# Tuning a helical minibinder against flagellar protein FliT

The target is flagellar protein FliT from a Porticoccaceae bacterium.

Target sequence: MTSSDLSVVNRQAQLQQVLALSRTMVEHAGRGEWERIAELEQQRRMDMMQALREPLVEDETGEVRESLQQLMTLNGQLAEIVRSARDESVKQYNTLRDGRKATQAYQQIGTHK

Starting binder sequence: MSEREEIKEELKELLEELKELIEEYLGRDKELFEMIAELKKEAKEDDPEGKEKKEKIAEIREIREILAEFDASFFEWAIFLENALNRLE

The predicted pose of the binder on its target:
């Protein structure tokens, strides 16, 4: 009657699901499909919370370590892609804003030769 | 060292890596929030050339949401992993 036992039995499947979601998210990030990533992250968060809900048992810790190592590698890839996209968006925003300021300066001066 | 101690140490290192990811993402969300607010203000000023601005707003909003979701996930995962590790002892 312990649902925690069922969660331990399902841990490997949940970790595999988290890794699969993570790989899918890296693929979407590489295509600039940002909306999908937020949805998948919410699902990934819940799956991982379920996977870590019960204490680790000693004979599974090696598999959990291996899965978490793969997850951290994918998290690093995601962080790099998203951070790069953030920096690019900031740069594009500044370009749009600088072009607008240049146009306004031209209009205000009015003595353009 | 023993196999058990080595695996537990590696799991603690993974916990620390997770905490580092949280720090890497934190503190930069405010810039994106202000950019979205500024772009929304410009769009309200009735700029019919706003298609590129609207697309940029949507893109920045999505990136901001992703960073917020990562932050939420990494915080929760660190708490759950730490609890799971503490109960292993």

All structures and binding outcomes here are computed predictions, with no experimental measurement behind them.

## Design 1

The combination of R28E, E49L and K56L is expected to improve binding greatly over the starting design. In the binder's first helix, Arg28 lies near the like charge of target Arg86; Glu28 keeps the contact without that repulsion. In the connecting loop, Leu49 reaches target Gly99, whereas glutamate has no lasting partner. In the second helix, Leu56 trades lysine's hydrogen bond to target Gln92 for broader packing across Ser89, Gln92, Tyr93 and Leu96.

Charge relief and added nonpolar contact may both help, though their shares cannot be separated. All three edits carry forward, and this design becomes the current lead.

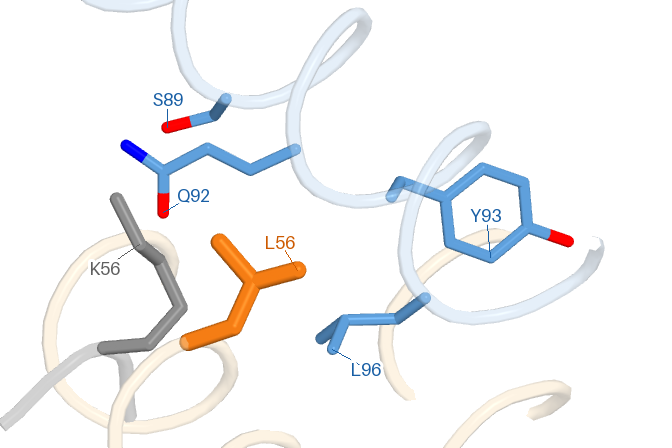
Binder edit K56L, with the old side chain gray, the new one orange, and target Ser89, Gln92, Tyr93 and Leu96 blue. Each close-up shows one of several predicted models, with close polar atoms joined by dashes; the text follows the consensus of the predictions, so the two can differ.

## Design 2

The takeaway for I7E, E38F and E69K is that predicted binding deteriorates. Binder Glu69 forms a salt bridge with target Arg45 and a hydrogen bond with Gln42, while Lys69 retains only contact with Ala38. Binder Glu7 replaces packing against target Thr61 and Arg65 with a hydrogen bond to Thr61, and Phe38 adds contact with target Arg97. Reversing the charge beside Arg45 is a plausible cost. None of the edits is kept.

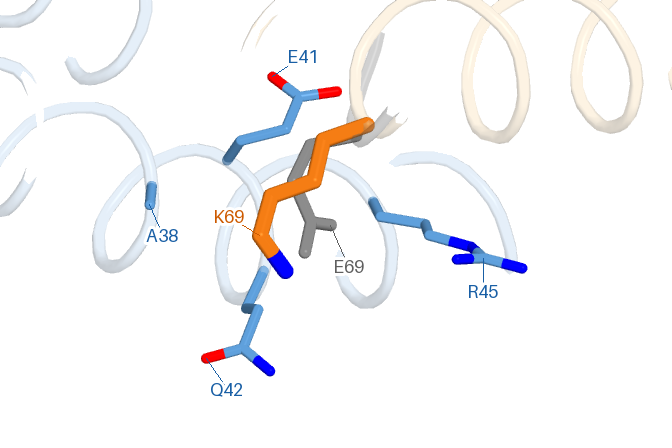
Binder edit E69K beside target Ala38, Glu41, Gln42 and Arg45.

## Design 3

For E24G, L32R and I66T, modelled affinity shows a large decline from the current lead. Binder Gly24 loses the salt bridge to target Arg83, and glycine generally destabilizes helices. Binder Arg32 places a positive charge beside target Arg86. Binder Thr66 hydrogen-bonds to the backbone of target Trp34 but gives up isoleucine's packing against that residue. Any of these could contribute, and all are discarded.

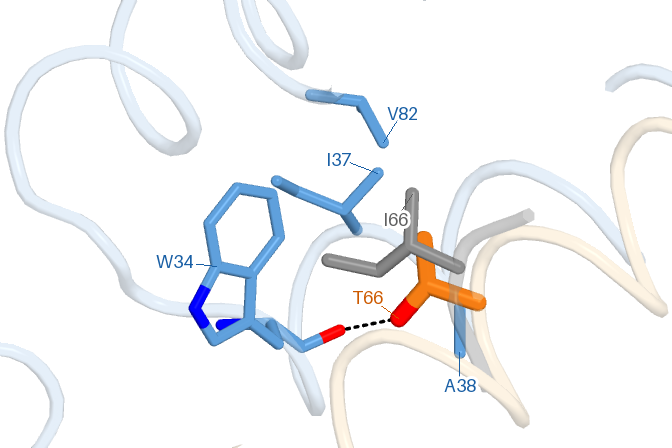
Binder edit I66T with target Trp34, Ile37, Ala38 and Val82.

## Design 4

In the prediction, L39T, E69M and A84P render the binder less sticky toward the target. Binder Met69 preserves packing against target Ala38, Glu41 and Gln42 but loses glutamate's polar bonds, including the Arg45 salt bridge. Binder Thr39 exchanges packing for a hydrogen bond at target Tyr93. Binder Pro84 loses contact with target Leu56 and may distort its helix, perhaps explaining why the binder shifts on the target. The current lead stands.

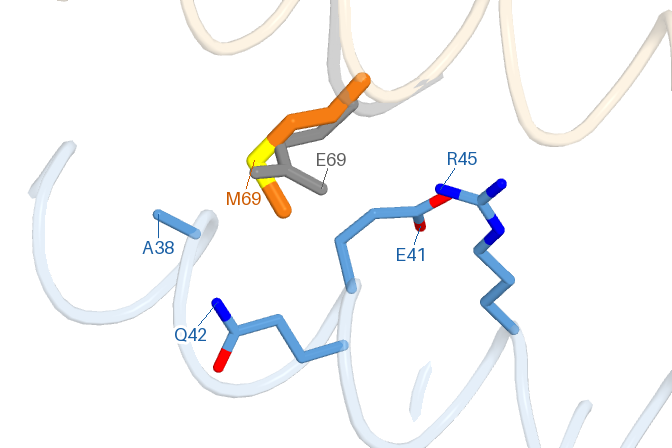
Binder edit E69M near target Ala38, Glu41, Gln42 and Arg45.

## Design 5

Together, Y25Q, E59V and A72G are expected to weaken binding sharply. Binder Tyr25 rests against target Ala79, which Gln25 only grazes. Binder positions 59 and 72 make marginal contact before and after, while Leu81 and Leu88 lose their packing against target Leu68 and Leu56, respectively.

The local contacts hardly explain so large a decline. Valine and glycine may destabilize the second helix, since both favor helices less than the residues they replace. The edits are dropped.

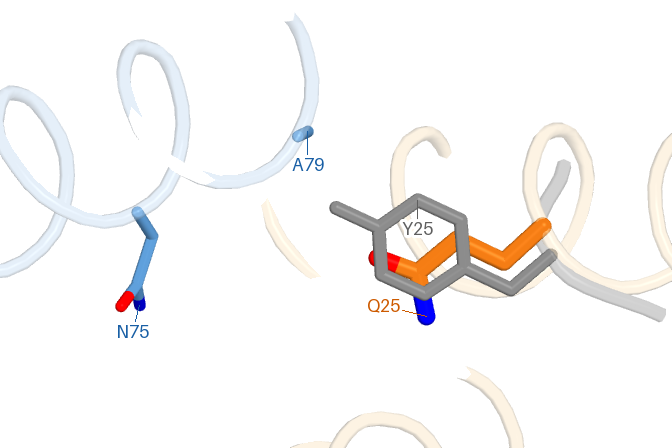
Binder edit Y25Q with target Asn75 and Ala79.

## Design 6

With L11M, L21V and I66W, the takeaway is that computed binding deteriorates severely. Binder Met11 still meets target Arg65, and Val21 loses a faint contact with target Met72. Binder Trp66 spreads beyond target Trp34 and Ile37 to residues including Met25, Leu78 and Val82, and hydrogen-bonds to Glu41.

Meanwhile, binder Phe70 loses target Met25 and Ile37. The large indole may be competing for space that a neighbor already fills. The current lead is unchanged.

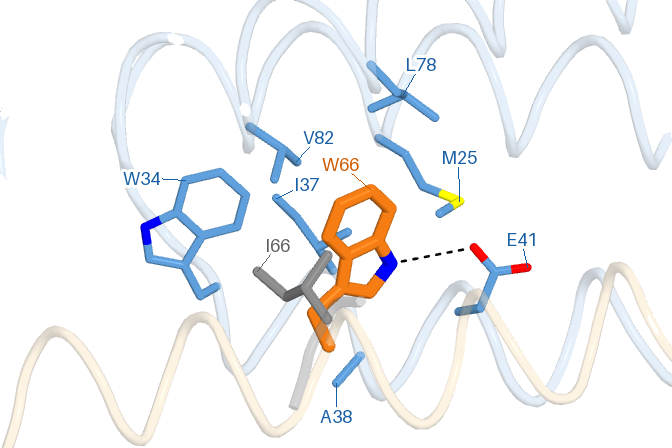
Binder edit I66W among target Met25, Trp34, Ile37, Glu41, Leu78 and Val82.

## Design 7

For Y25V, L56T and I60L, predicted affinity improves over the current lead. Binder Val25 gives up target Ala79, and Thr56 keeps only target Tyr93 from leucine's broader patch. Binder Leu60 settles against target Arg86, whereas isoleucine merely brushes Ser89. Nearby, binder Glu42 and Glu59 gain hydrogen bonds to target Tyr93 and Ser89, respectively.

The benefit may come from this resettling of neighbors, although no edit can be credited alone. All three carry forward into the new current lead.

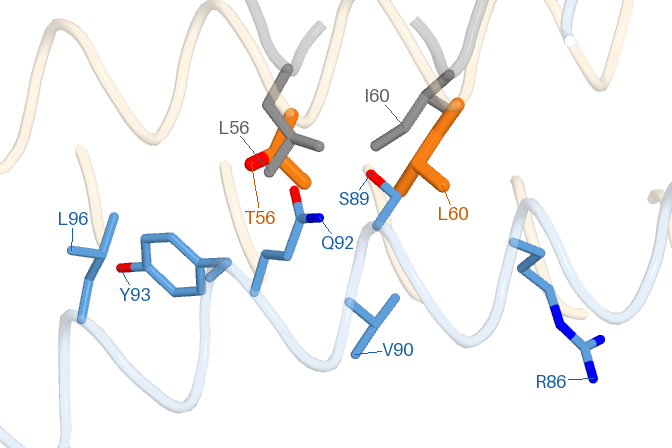
Binder edits L56T and I60L with target Arg86, Ser89, Val90, Gln92, Tyr93 and Leu96.

## Design 8

As modelled, L18F, K53E and I66L make the binder far less sticky toward the target. Binder Phe18 adds contact with target Asn75, and Glu53 leaves target Tyr93 for Leu96 and a salt bridge with Arg100. Binder Leu66, however, loses target Trp34. Leucine matches isoleucine in size but branches differently, so shape may matter here. Salt bridges around target Arg83 and Arg86 also rearrange, leaving the cause uncertain. The edits are set aside.

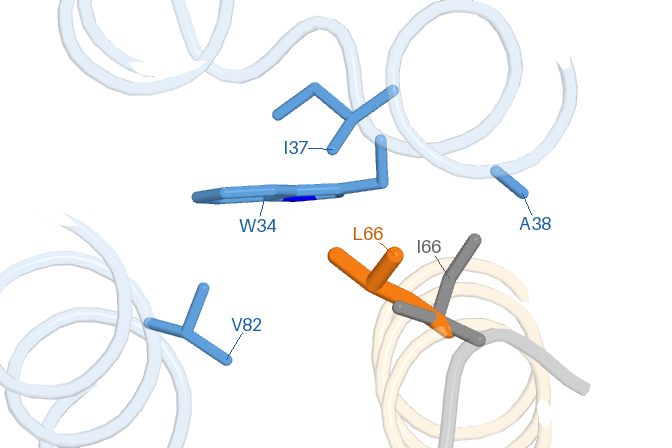
Binder edit I66L beside target Trp34, Ile37, Ala38 and Val82.

## Design 9

M35Y, E62Q and N86K are expected to leave binding about as it is. Binder Tyr35 exchanges methionine's contact with target Arg86 for packing against Val90 and a hydrogen bond to Asn94, possibly an even trade. Binder Gln62 lies against target Trp34 as glutamate does, suggesting that this contact needs no charge. Binder position 86 has no stable target partner in either form. The current lead is retained.

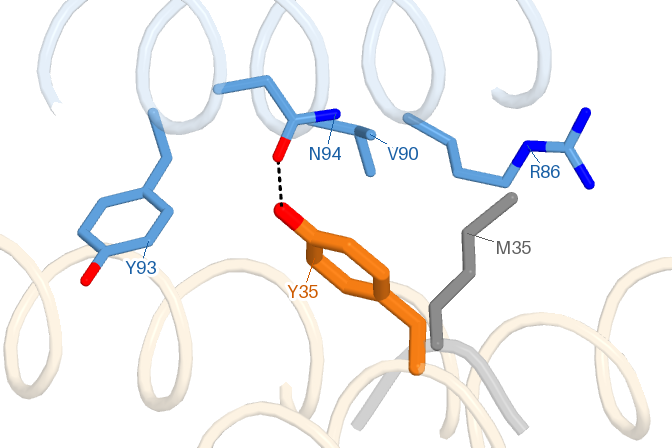
Binder edit M35Y with target Arg86, Val90, Tyr93 and Asn94.

## Design 10

The takeaway for E31M, E52Y and F80H is that predicted binding holds roughly steady. Binder Met31 forfeits the salt bridge to target Arg86, while Tyr52 maintains contact with target Leu96. Binder His80 keeps target Leu52 but releases Met49 and Arg53. The lost interactions appear dispensable, unless the tyrosine compensates for them. These edits are not carried forward.

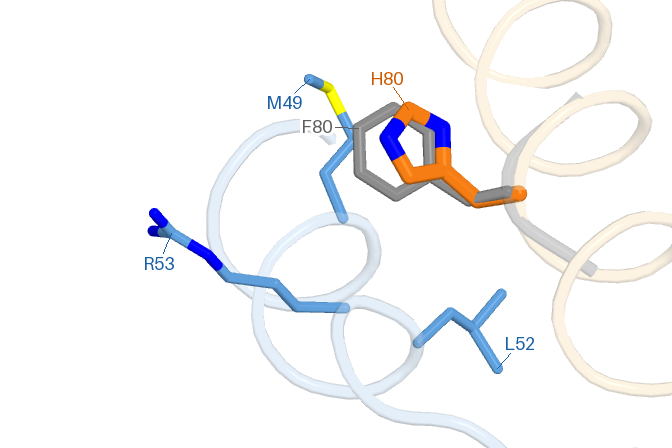
Binder edit F80H near target Met49, Leu52 and Arg53.

## Design 11

With F74Q, W77E and A84M, computed affinity falls far below that of the current lead. Binder Trp77 nestles among target Arg44, Arg45, Met48 and Leu71 and hydrogen-bonds to the Arg45 backbone. Glu77 gains a hydrogen bond to target Asn75 but loses both arginines and puts a charge against nonpolar side chains.

Binder Gln74 retains little of phenylalanine's contact with target Asn75, while Met84 adds target Val64. Losing the aromatic packing probably outweighs the gains, and the edits are rejected.

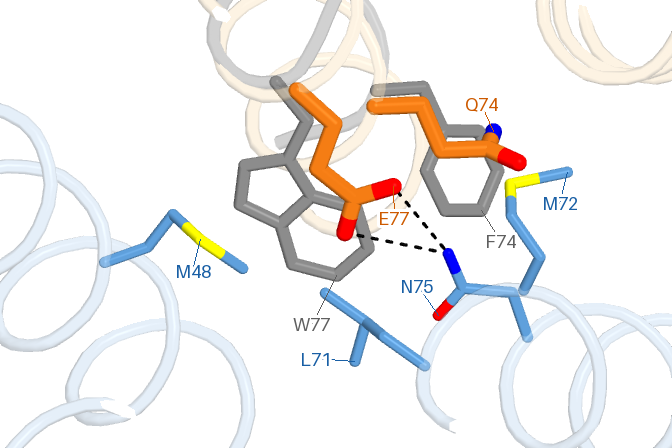
Binder edits W77E and F74Q, with the old binder laid onto the new pose, beside target Met48, Leu71, Met72 and Asn75.

## Design 12

K53R, A72V and L85V leave the binder's predicted stickiness about the same. Binder Arg53 lies against target Tyr93 as lysine does, preserving a long, positive side chain. Binder Val72 firms up a light contact with target Arg45, while Val85 loses one with target Leu56. Such modest changes seem to be tolerated, but the current lead stays.

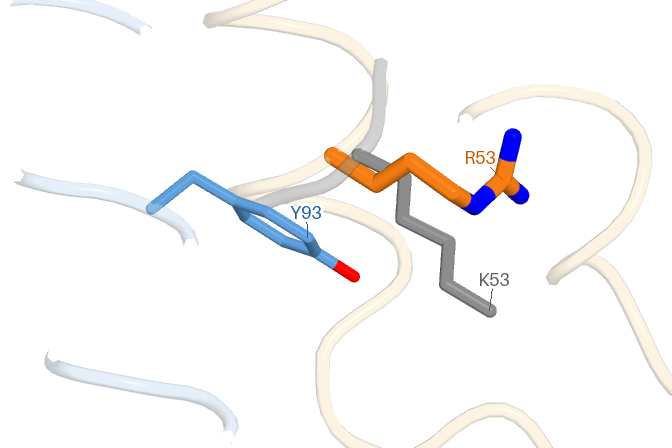
Binder edit K53R next to target Tyr93.

## Design 13

E13A, E59R and S73F are expected to weaken binding greatly. Binder Ser73 hydrogen-bonds to target Glu41 and Arg45. Phe73 sacrifices those bonds and extends to target Val18, Arg44, Met48 and Leu71, largely the surface that binder Trp77 already covers. Lost polar bonds and crowding are likely costs. Binder Arg59 also loses the hydrogen bond to target Ser89, while position 13 remains out of steady contact. Nothing is carried forward.

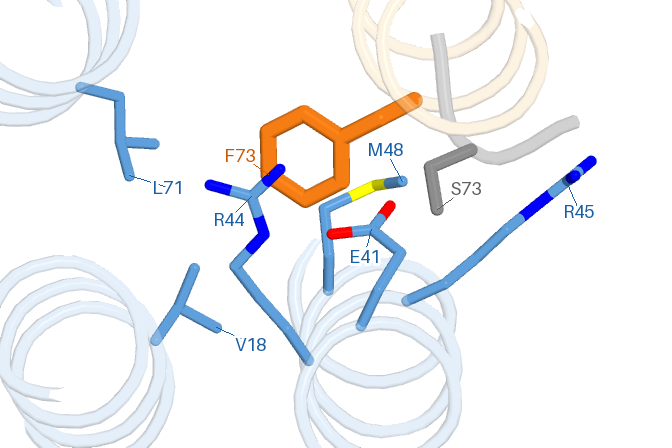
Binder edit S73F among target Val18, Glu41, Arg44, Arg45, Met48 and Leu71.

## Design 14

For L14V, L32F and L88E, the takeaway is a steep deterioration in modelled binding. The shorter binder Val14 keeps target Leu68 and gains Met72 but loses Arg65 and Gln69. Binder Glu88 only skims target Pro55 and Leu56, whereas leucine sits against Leu56 and Thr61. Binder Phe32 preserves contact with target Arg86. Poorer packing at binder positions 14 and 88 may loosen this end of the interface. The current lead remains.

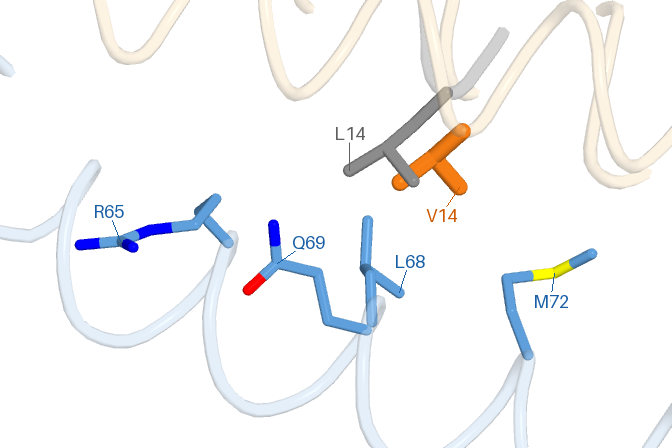
Binder edit L14V with target Arg65, Leu68, Gln69 and Met72.

## Design 15

For L14M, E69Q and F70A, predicted affinity declines sharply from the current lead. Binder Phe70 fills the space among target Ile37, Glu41, Leu78 and Val82, which alanine is too small to span. Binder Gln69 loses the salt bridge to target Arg45 and the hydrogen bond to Gln42, and binder Met14 loses target Arg65. The binder also changes position, plausibly because adjacent nonpolar and charged anchors disappear together. The edits are discarded.

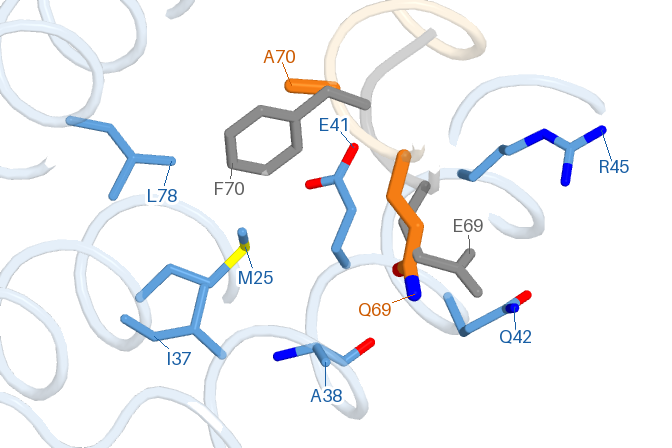
Binder edits E69Q and F70A with target Met25, Ile37, Ala38, Glu41, Gln42, Arg45 and Leu78.

## Design 16

In the computed complex, L14W, I66W and F80E render the binder less sticky toward the target. Binder Trp14 trades target Arg65 and Gln69 for Leu71, Met72 and a hydrogen bond to the Leu68 backbone. Binder Trp66 again reaches into the patch used by its neighbor Phe70. Binder Glu80 loses target Arg53 and sets a charge against Met49 and Leu52. Crowding and mismatched polarity could offset the added contact, and none of the edits is kept.

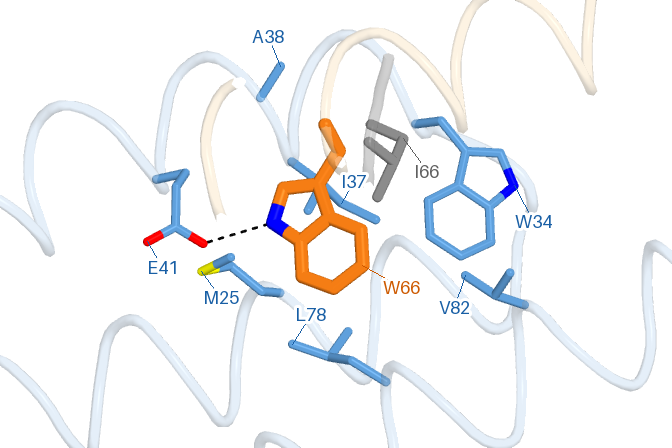
Binder edit I66W beside target Met25, Trp34, Ile37, Glu41, Leu78 and Val82.

## What FliT wants from a binder

The best design overall is Design 7, predicted to bind far better than the start. Relative to the starting sequence, it carries Y25V, R28E, E49L, K56T and I60L.

Final binder sequence: MSEREEIKEELKELLEELKELIEEVLGEDKELFEMIAELKKEAKEDDPLGKEKKETIAELREIREILAEFDASFFEWAIFLENALNRLE

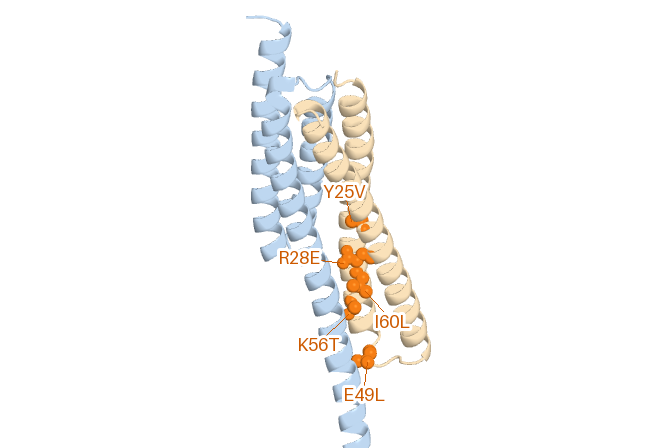
The whole final complex, with the target pale blue, the binder pale orange and the side chains that differ from the start as orange spheres.

The predictions favor an interface built around the binder's second helix, although grouped edits make each positional preference an inference. Aromatic Phe70 and Trp77 cover the target patches around Ile37 and Leu78 and around Met48 and Leu71, with binder Phe74 between them. Binder position 66 appears to suit isoleucine against target Trp34, since designs with threonine, leucine or tryptophan there all fare worse. Acidic Glu69 and small, polar Ser73 on the binder complement target Glu41, Gln42 and Arg45.

At one end of the interface, the predictions favor keeping binder Leu14 and Leu88 for nonpolar packing. Toward the other, they favor a combination of acidic Glu28 near target Arg83 and Arg86 with uncharged side chains at binder positions 49, 56 and 60. Binder positions 31, 35, 52 and 62 appear more permissive.

The predictions disfavor designs that put positive charge beside target Arg45 or Arg86, replace nonpolar anchors with charged or tiny residues, introduce glycine or proline into the helices, or add large rings where a neighbor already fills the space.